Client: The target is a CheW-like domain-containing protein from Burkholderiaceae: MLFLVFELDGERYALDAREIVRVLPLQPVRAFAGTPPYIAGVIDHEGAPVPVIDMAMLALGRPARMLMSTRLVLVDDNAPAASNVVSAAGESVPPRRIALLLECATRTQTLAPEAFAEAGIATPEARWLGPVARDAHGFVQWVKVGQLLDERVRALLFPDPPTWRDAASGNVSPTGRAP

The starting design is a 68-residue minibinder: GERRKRREFLRFIIETENDDFEPYLEYARENELDDMDEDEIFSFYIFVRNAFESGTMTEEEIFDRYFN

Consultant: All structures and binding outcomes here are computed, not measured.

Client: What happens with the binder substitution F42L?

Consultant: F42, in helix 3, packs against target L4, V23, R71 and T106. The variant scores about level with the starting design, which remains the incumbent. Leucine keeps only V23, so a smaller hydrophobic side chain seems tolerable.

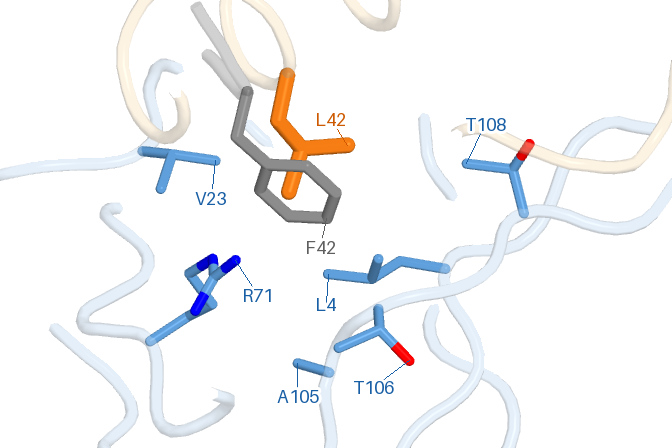
F42L, with the old side chain gray, the new one orange, and target residues including L4, V23 and R71 blue. In every panel, a dashed line is a polar contact in that particular model; a bond that most other predictions lack is treated as absent in the text.

Client: And Y66Q, in helix 4?

Consultant: Y66 rests against target R22 and hydrogen-bonds to it through its own backbone. Predicted binding is essentially unchanged, and the incumbent stays. Glutamine makes no lasting contact, and binder D39 loses its salt bridge to target R71, suggesting neither interaction is essential here.

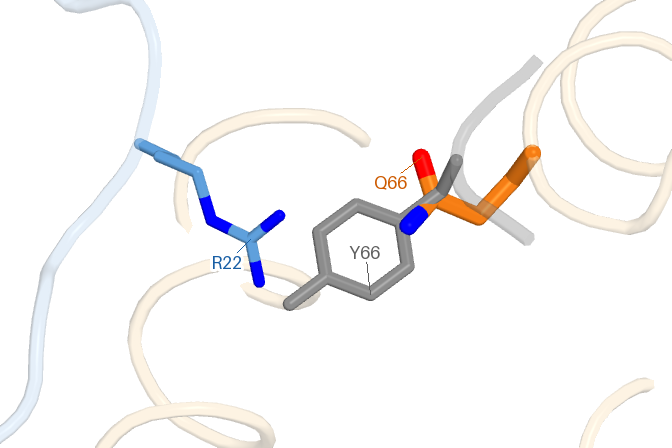
Y66Q beside target R22.

Client: What about F12E with R49L?

Consultant: F12, in helix 1, has no steady target contact; R49, in helix 3, leans on target L2. The pair comes out ahead in the prediction and becomes the incumbent. E12 makes no contact either, while L49 packs against target T108. Leucine may suit this largely nonpolar strand surface better than a charge, but the substitutions' effects cannot be separated.

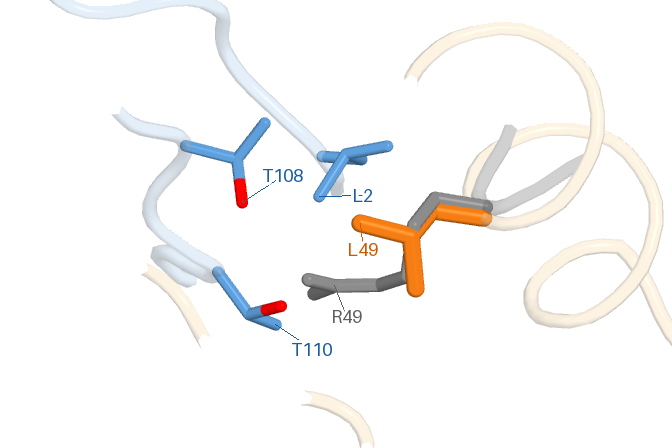
R49L near target L2, T108 and T110.

Client: How does D39R fare?

Consultant: D39, in helix 3, touches target L24 and P25, hydrogen-bonds to the L26 backbone and salt-bridges R71. Arginine is disfavored by the calculation, so aspartate stays. R39 contacts target V23 through P25, but the binder shifts, losing backbone hydrogen bonds to target T106 and T108. Repulsion from R71 is a plausible cause.

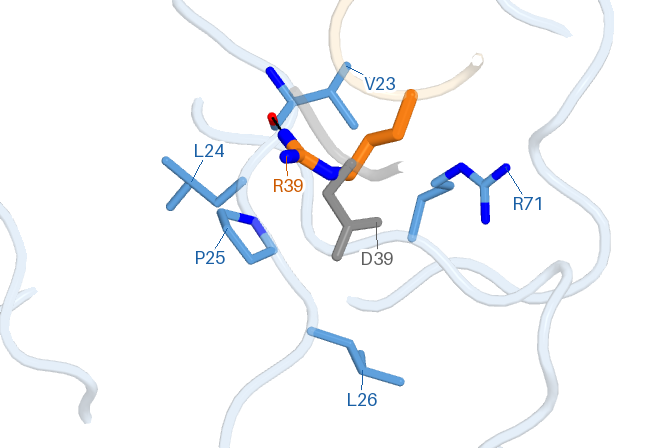
D39R near target V23, L24, P25 and R71.

Client: Suppose the step combines Y45T and L49F?

Consultant: Both helix 3 residues pack against target T108, and Y45 also hydrogen-bonds to it. Predicted binding is far weaker, and the incumbent holds. T45 loses contact, F49 turns to target L2, and binder F21 loses its backbone bond to target T106. Uncovering T108 probably hurts, though either substitution could be responsible.

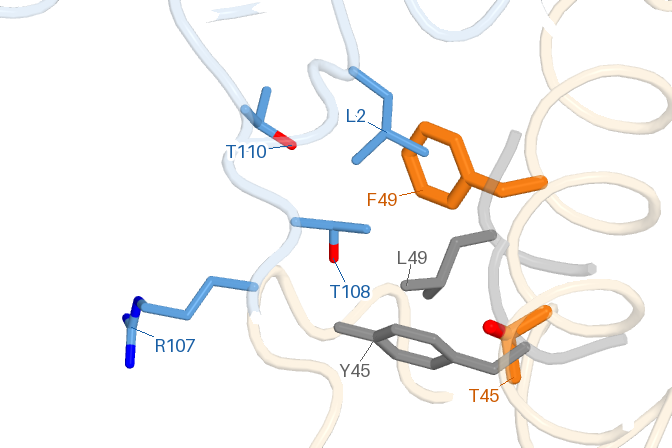
Y45T and L49F around target L2 and T108.

Client: What do R4E, E38Q and S54Y do together?

Consultant: Only E38 has a steady contact, a salt bridge to target R71. This variant scores above the incumbent and replaces it. E4 makes no contact and Q38 just grazes target M68 and R71, but Y54, in helix 3, packs against target M1 and R18 and hydrogen-bonds to the L2 backbone. That added reach may explain the gain, although this step does not isolate it.

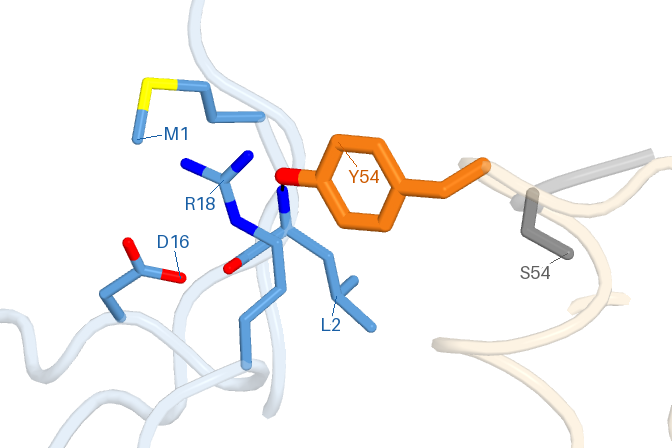
S54Y beside target M1, L2 and R18.

Client: How about D20P with E40L?

Consultant: Loop residue D20 brushes target T106 and R107; E40, in helix 3, has no steady contact. The pair comes out far behind in the prediction and is dropped. No reliable binding pose emerges. Proline might distort the loop lying along the target strand, but E40L could also contribute.

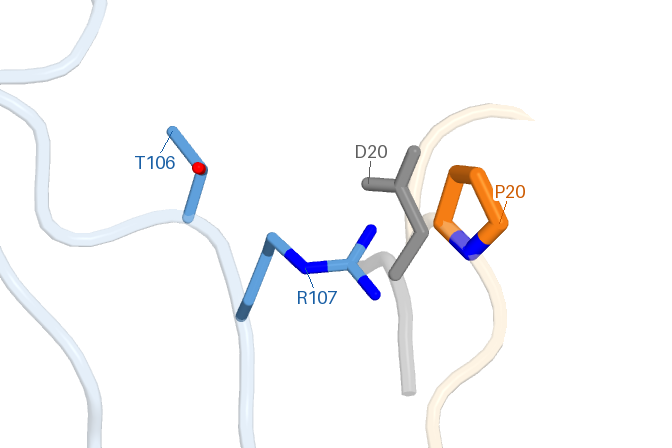
D20P near target T106 and R107, with the variant overlaid on the earlier pose.

Client: And R6N?

Consultant: R6, in helix 1, makes no lasting target contact. The calculation strongly disfavors the substitution, so R6 stays. Asparagine makes none either, and binder D19 stops packing against target T108. The contacts do not explain so large a drop.

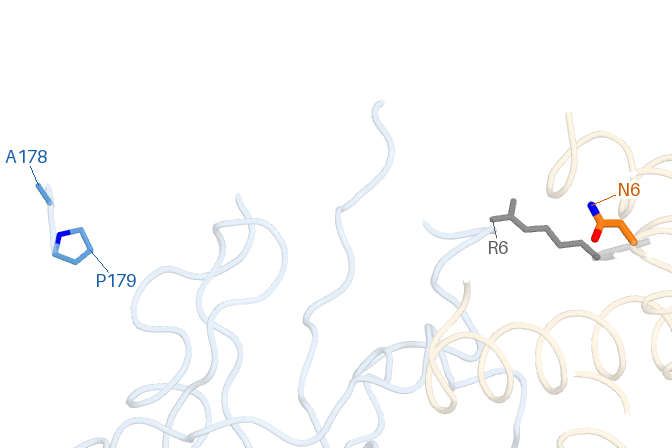
R6N with target A178 and P179.

Client: What does F52I do?

Consultant: F52, in helix 3, also lacks a steady target contact. Predicted binding is far stronger, making this the incumbent. Isoleucine stays off the target, but binder D39 gains packing against target V23, and binder L49 against target L2. Perhaps altered packing within the binder seats the helix better.

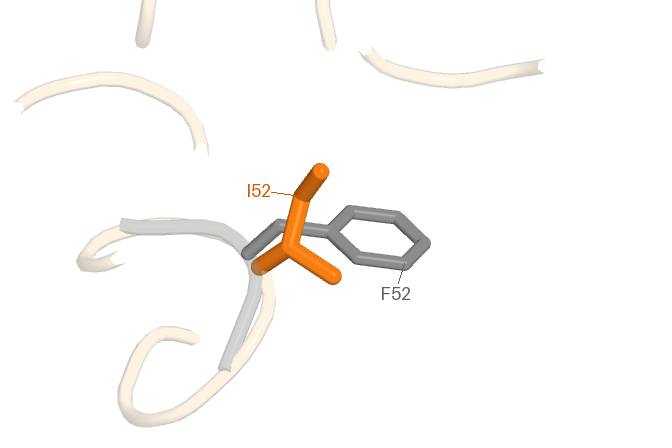
F52I, with no target residue close enough to show.

Client: What if the step is Y54D?

Consultant: Y54 lies against target M1 and R18 and bonds to the L2 backbone. Aspartate scores far below it, so tyrosine is kept. D54 loses those contacts despite the positive R18 nearby, suggesting that the site rewards ring packing and reach over opposite charge.

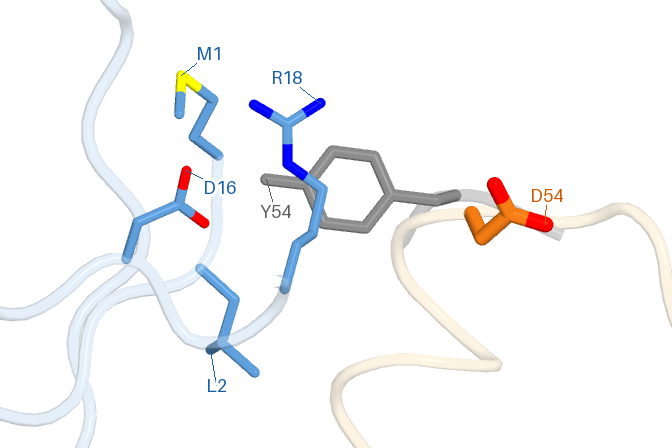
Y54D near target M1, L2 and R18.

Client: And D19W, in the loop?

Consultant: D19 salt-bridges target R107, packs against T108 and pairs with its backbone. The variant falls far behind in the prediction and is set aside. Tryptophan keeps the backbone bond and spreads across target T108, Q109 and T110, but the salt bridge goes, as does binder Y54's bond to target L2. Extra surface apparently cannot compensate.

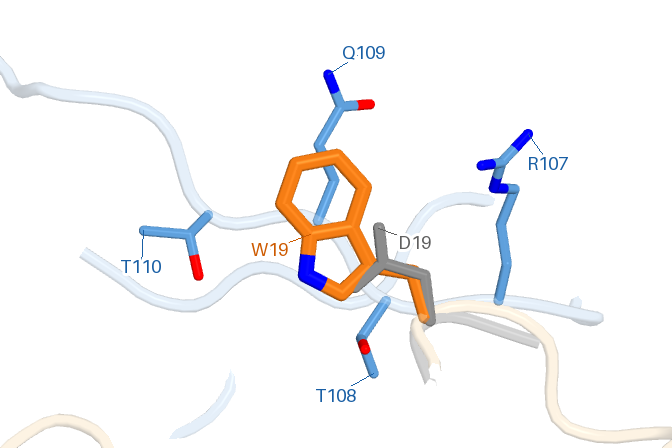
D19W along target R107, T108, Q109 and T110.

Client: What comes of D20Y, F42N and I46V?

Consultant: D20 now salt-bridges target R107, F42 packs against target L4, V23, R71 and A105, and I46 against target I20. Predicted binding is much weaker, leaving the incumbent in place. The model finds no convincing pose. Losing a charge pair while thinning the hydrophobic center could explain it, without singling out any substitution.

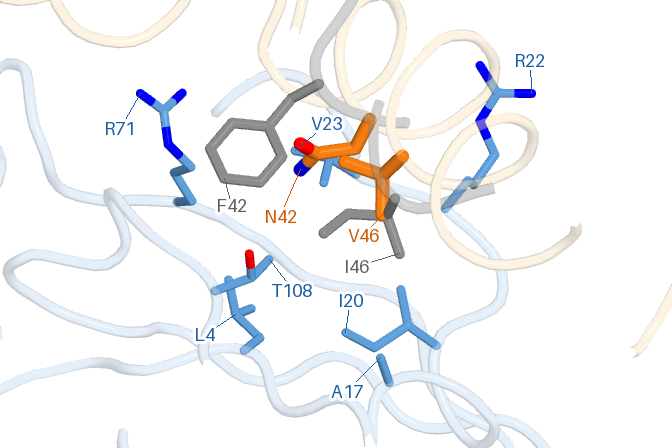
F42N and I46V near target L4, I20 and V23, with the variant overlaid on the earlier pose.

Client: How does N50Y compare?

Consultant: N50, in helix 3, touches target A17 and hydrogen-bonds to its backbone. Tyrosine scores below the incumbent and is not kept. It packs against target A17 and R18 but loses the hydrogen bond, which may matter more than bulk.

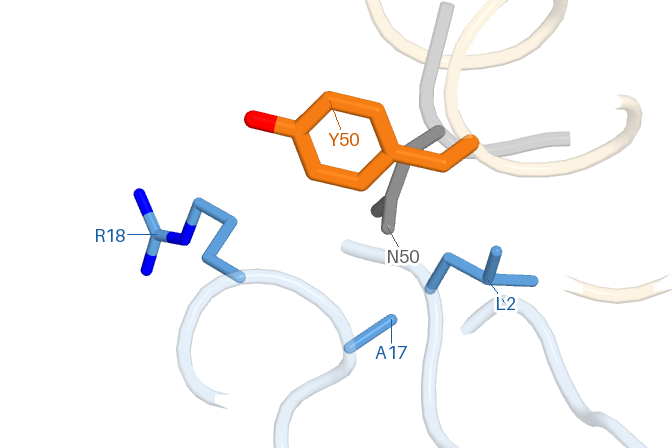
N50Y beside target A17 and R18.

Client: And N50D?

Consultant: It replaces the same asparagine bonded to target A17. The calculation disfavors it, so N50 remains. Aspartate still touches A17 but lacks the bond, and binder Y54 loses its bond to target L2. Both variants suggest a need for asparagine's amide, which can donate a hydrogen bond where aspartate cannot.

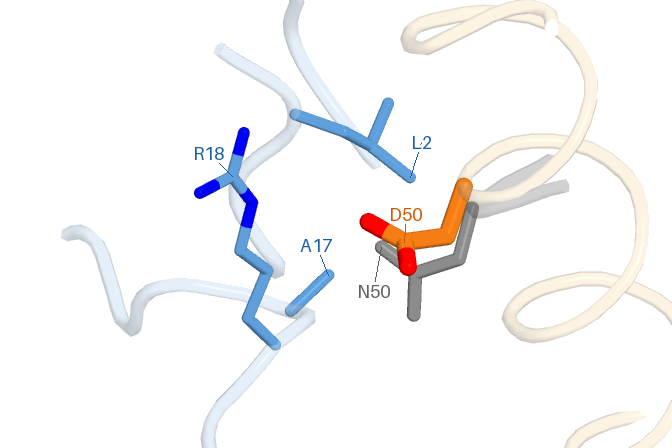
N50D beside target A17 and R18.

Client: What about F21Y, L49M and E53R?

Consultant: F21, in helix 2, packs against target R71 and pairs with the T106 backbone. L49 touches target L2 and T108, and E53 touches L2. The combination comes out far behind in the prediction and is discarded. Y21 hydrogen-bonds to target R71 and R53 to target T110, while M49 keeps only L2. The binder shifts, and its D19 loses the R107 salt bridge and T108 backbone pairing. That disruption probably outweighs the new bonds, whichever substitution causes it.

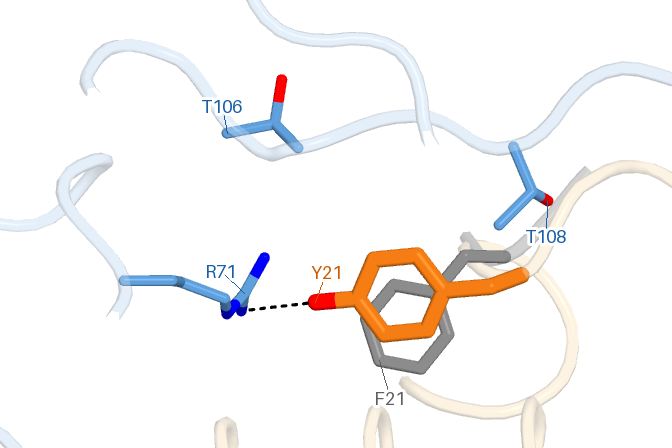
F21Y near target R71, T106 and T108, with the old binder overlaid on the new pose.

Client: And D39M with S43M?

Consultant: D39 rests against target V23, L24 and P25; S43 touches target R22 and hydrogen-bonds to the V23 backbone. The pair scores far below the incumbent, which stands. No dependable pose is found. The longer side chains may crowd this strand edge, and methionine cannot supply serine's hydroxyl.

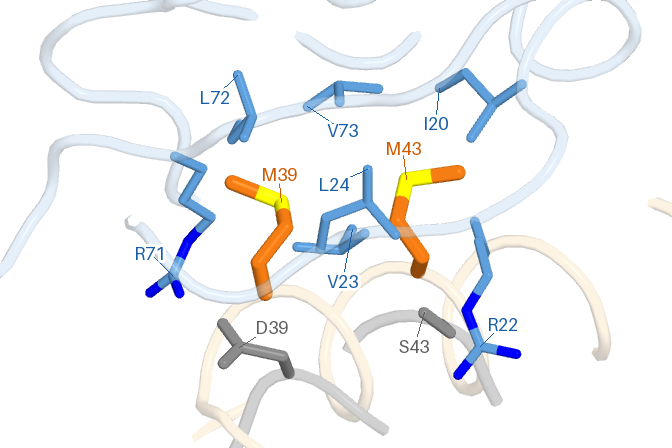
D39M and S43M near target R22, V23 and L24, with the variant overlaid on the earlier pose.

Client: Which design is best overall?

Consultant: The one carrying R4E, F12E, E38Q, R49L, F52I and S54Y. Its predicted binding is far stronger than the starting design's, with a confidently modelled interface. Its sequence is: GEREKRREFLREIIETENDDFEPYLEYARENELDDMDQDEIFSFYIFVLNAIEYGTMTEEEIFDRYFN

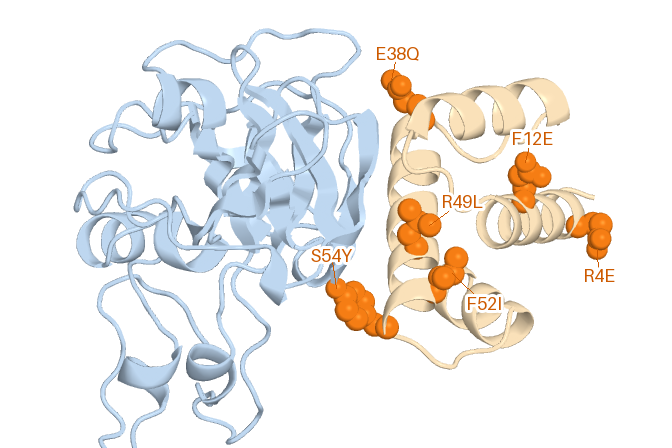
The final complex, with the target pale blue, the binder pale orange and the substituted side chains as orange spheres.

Client: What does this target want from a binder?

Consultant: The predictions favor backbone pairing of binder D19 and F21 with target T108 and T106, with acidic side chains at 19 and 20 facing target R107. Along helix 3, they favor asparagine at 50 for the target A17 backbone and tyrosine at 54 for target M1, L2 and R18. The best design also puts hydrophobic residues at 42, 46 and 49 against target L4, V23, I20 and L2, tyrosine at 45 against T108, and a small hydroxyl at 43 against the V23 backbone, though evidence for these comes mostly from combined substitutions. Away from the interface, I52 and R6 are preferred.

The calculations argue against arginine at 39, aspartate at 50 or 54, and bulky replacements at 19 or 50. More tentatively, they disfavor proline at 20, methionines at 39 and 43, and added contacts that come at the expense of the backbone pairing.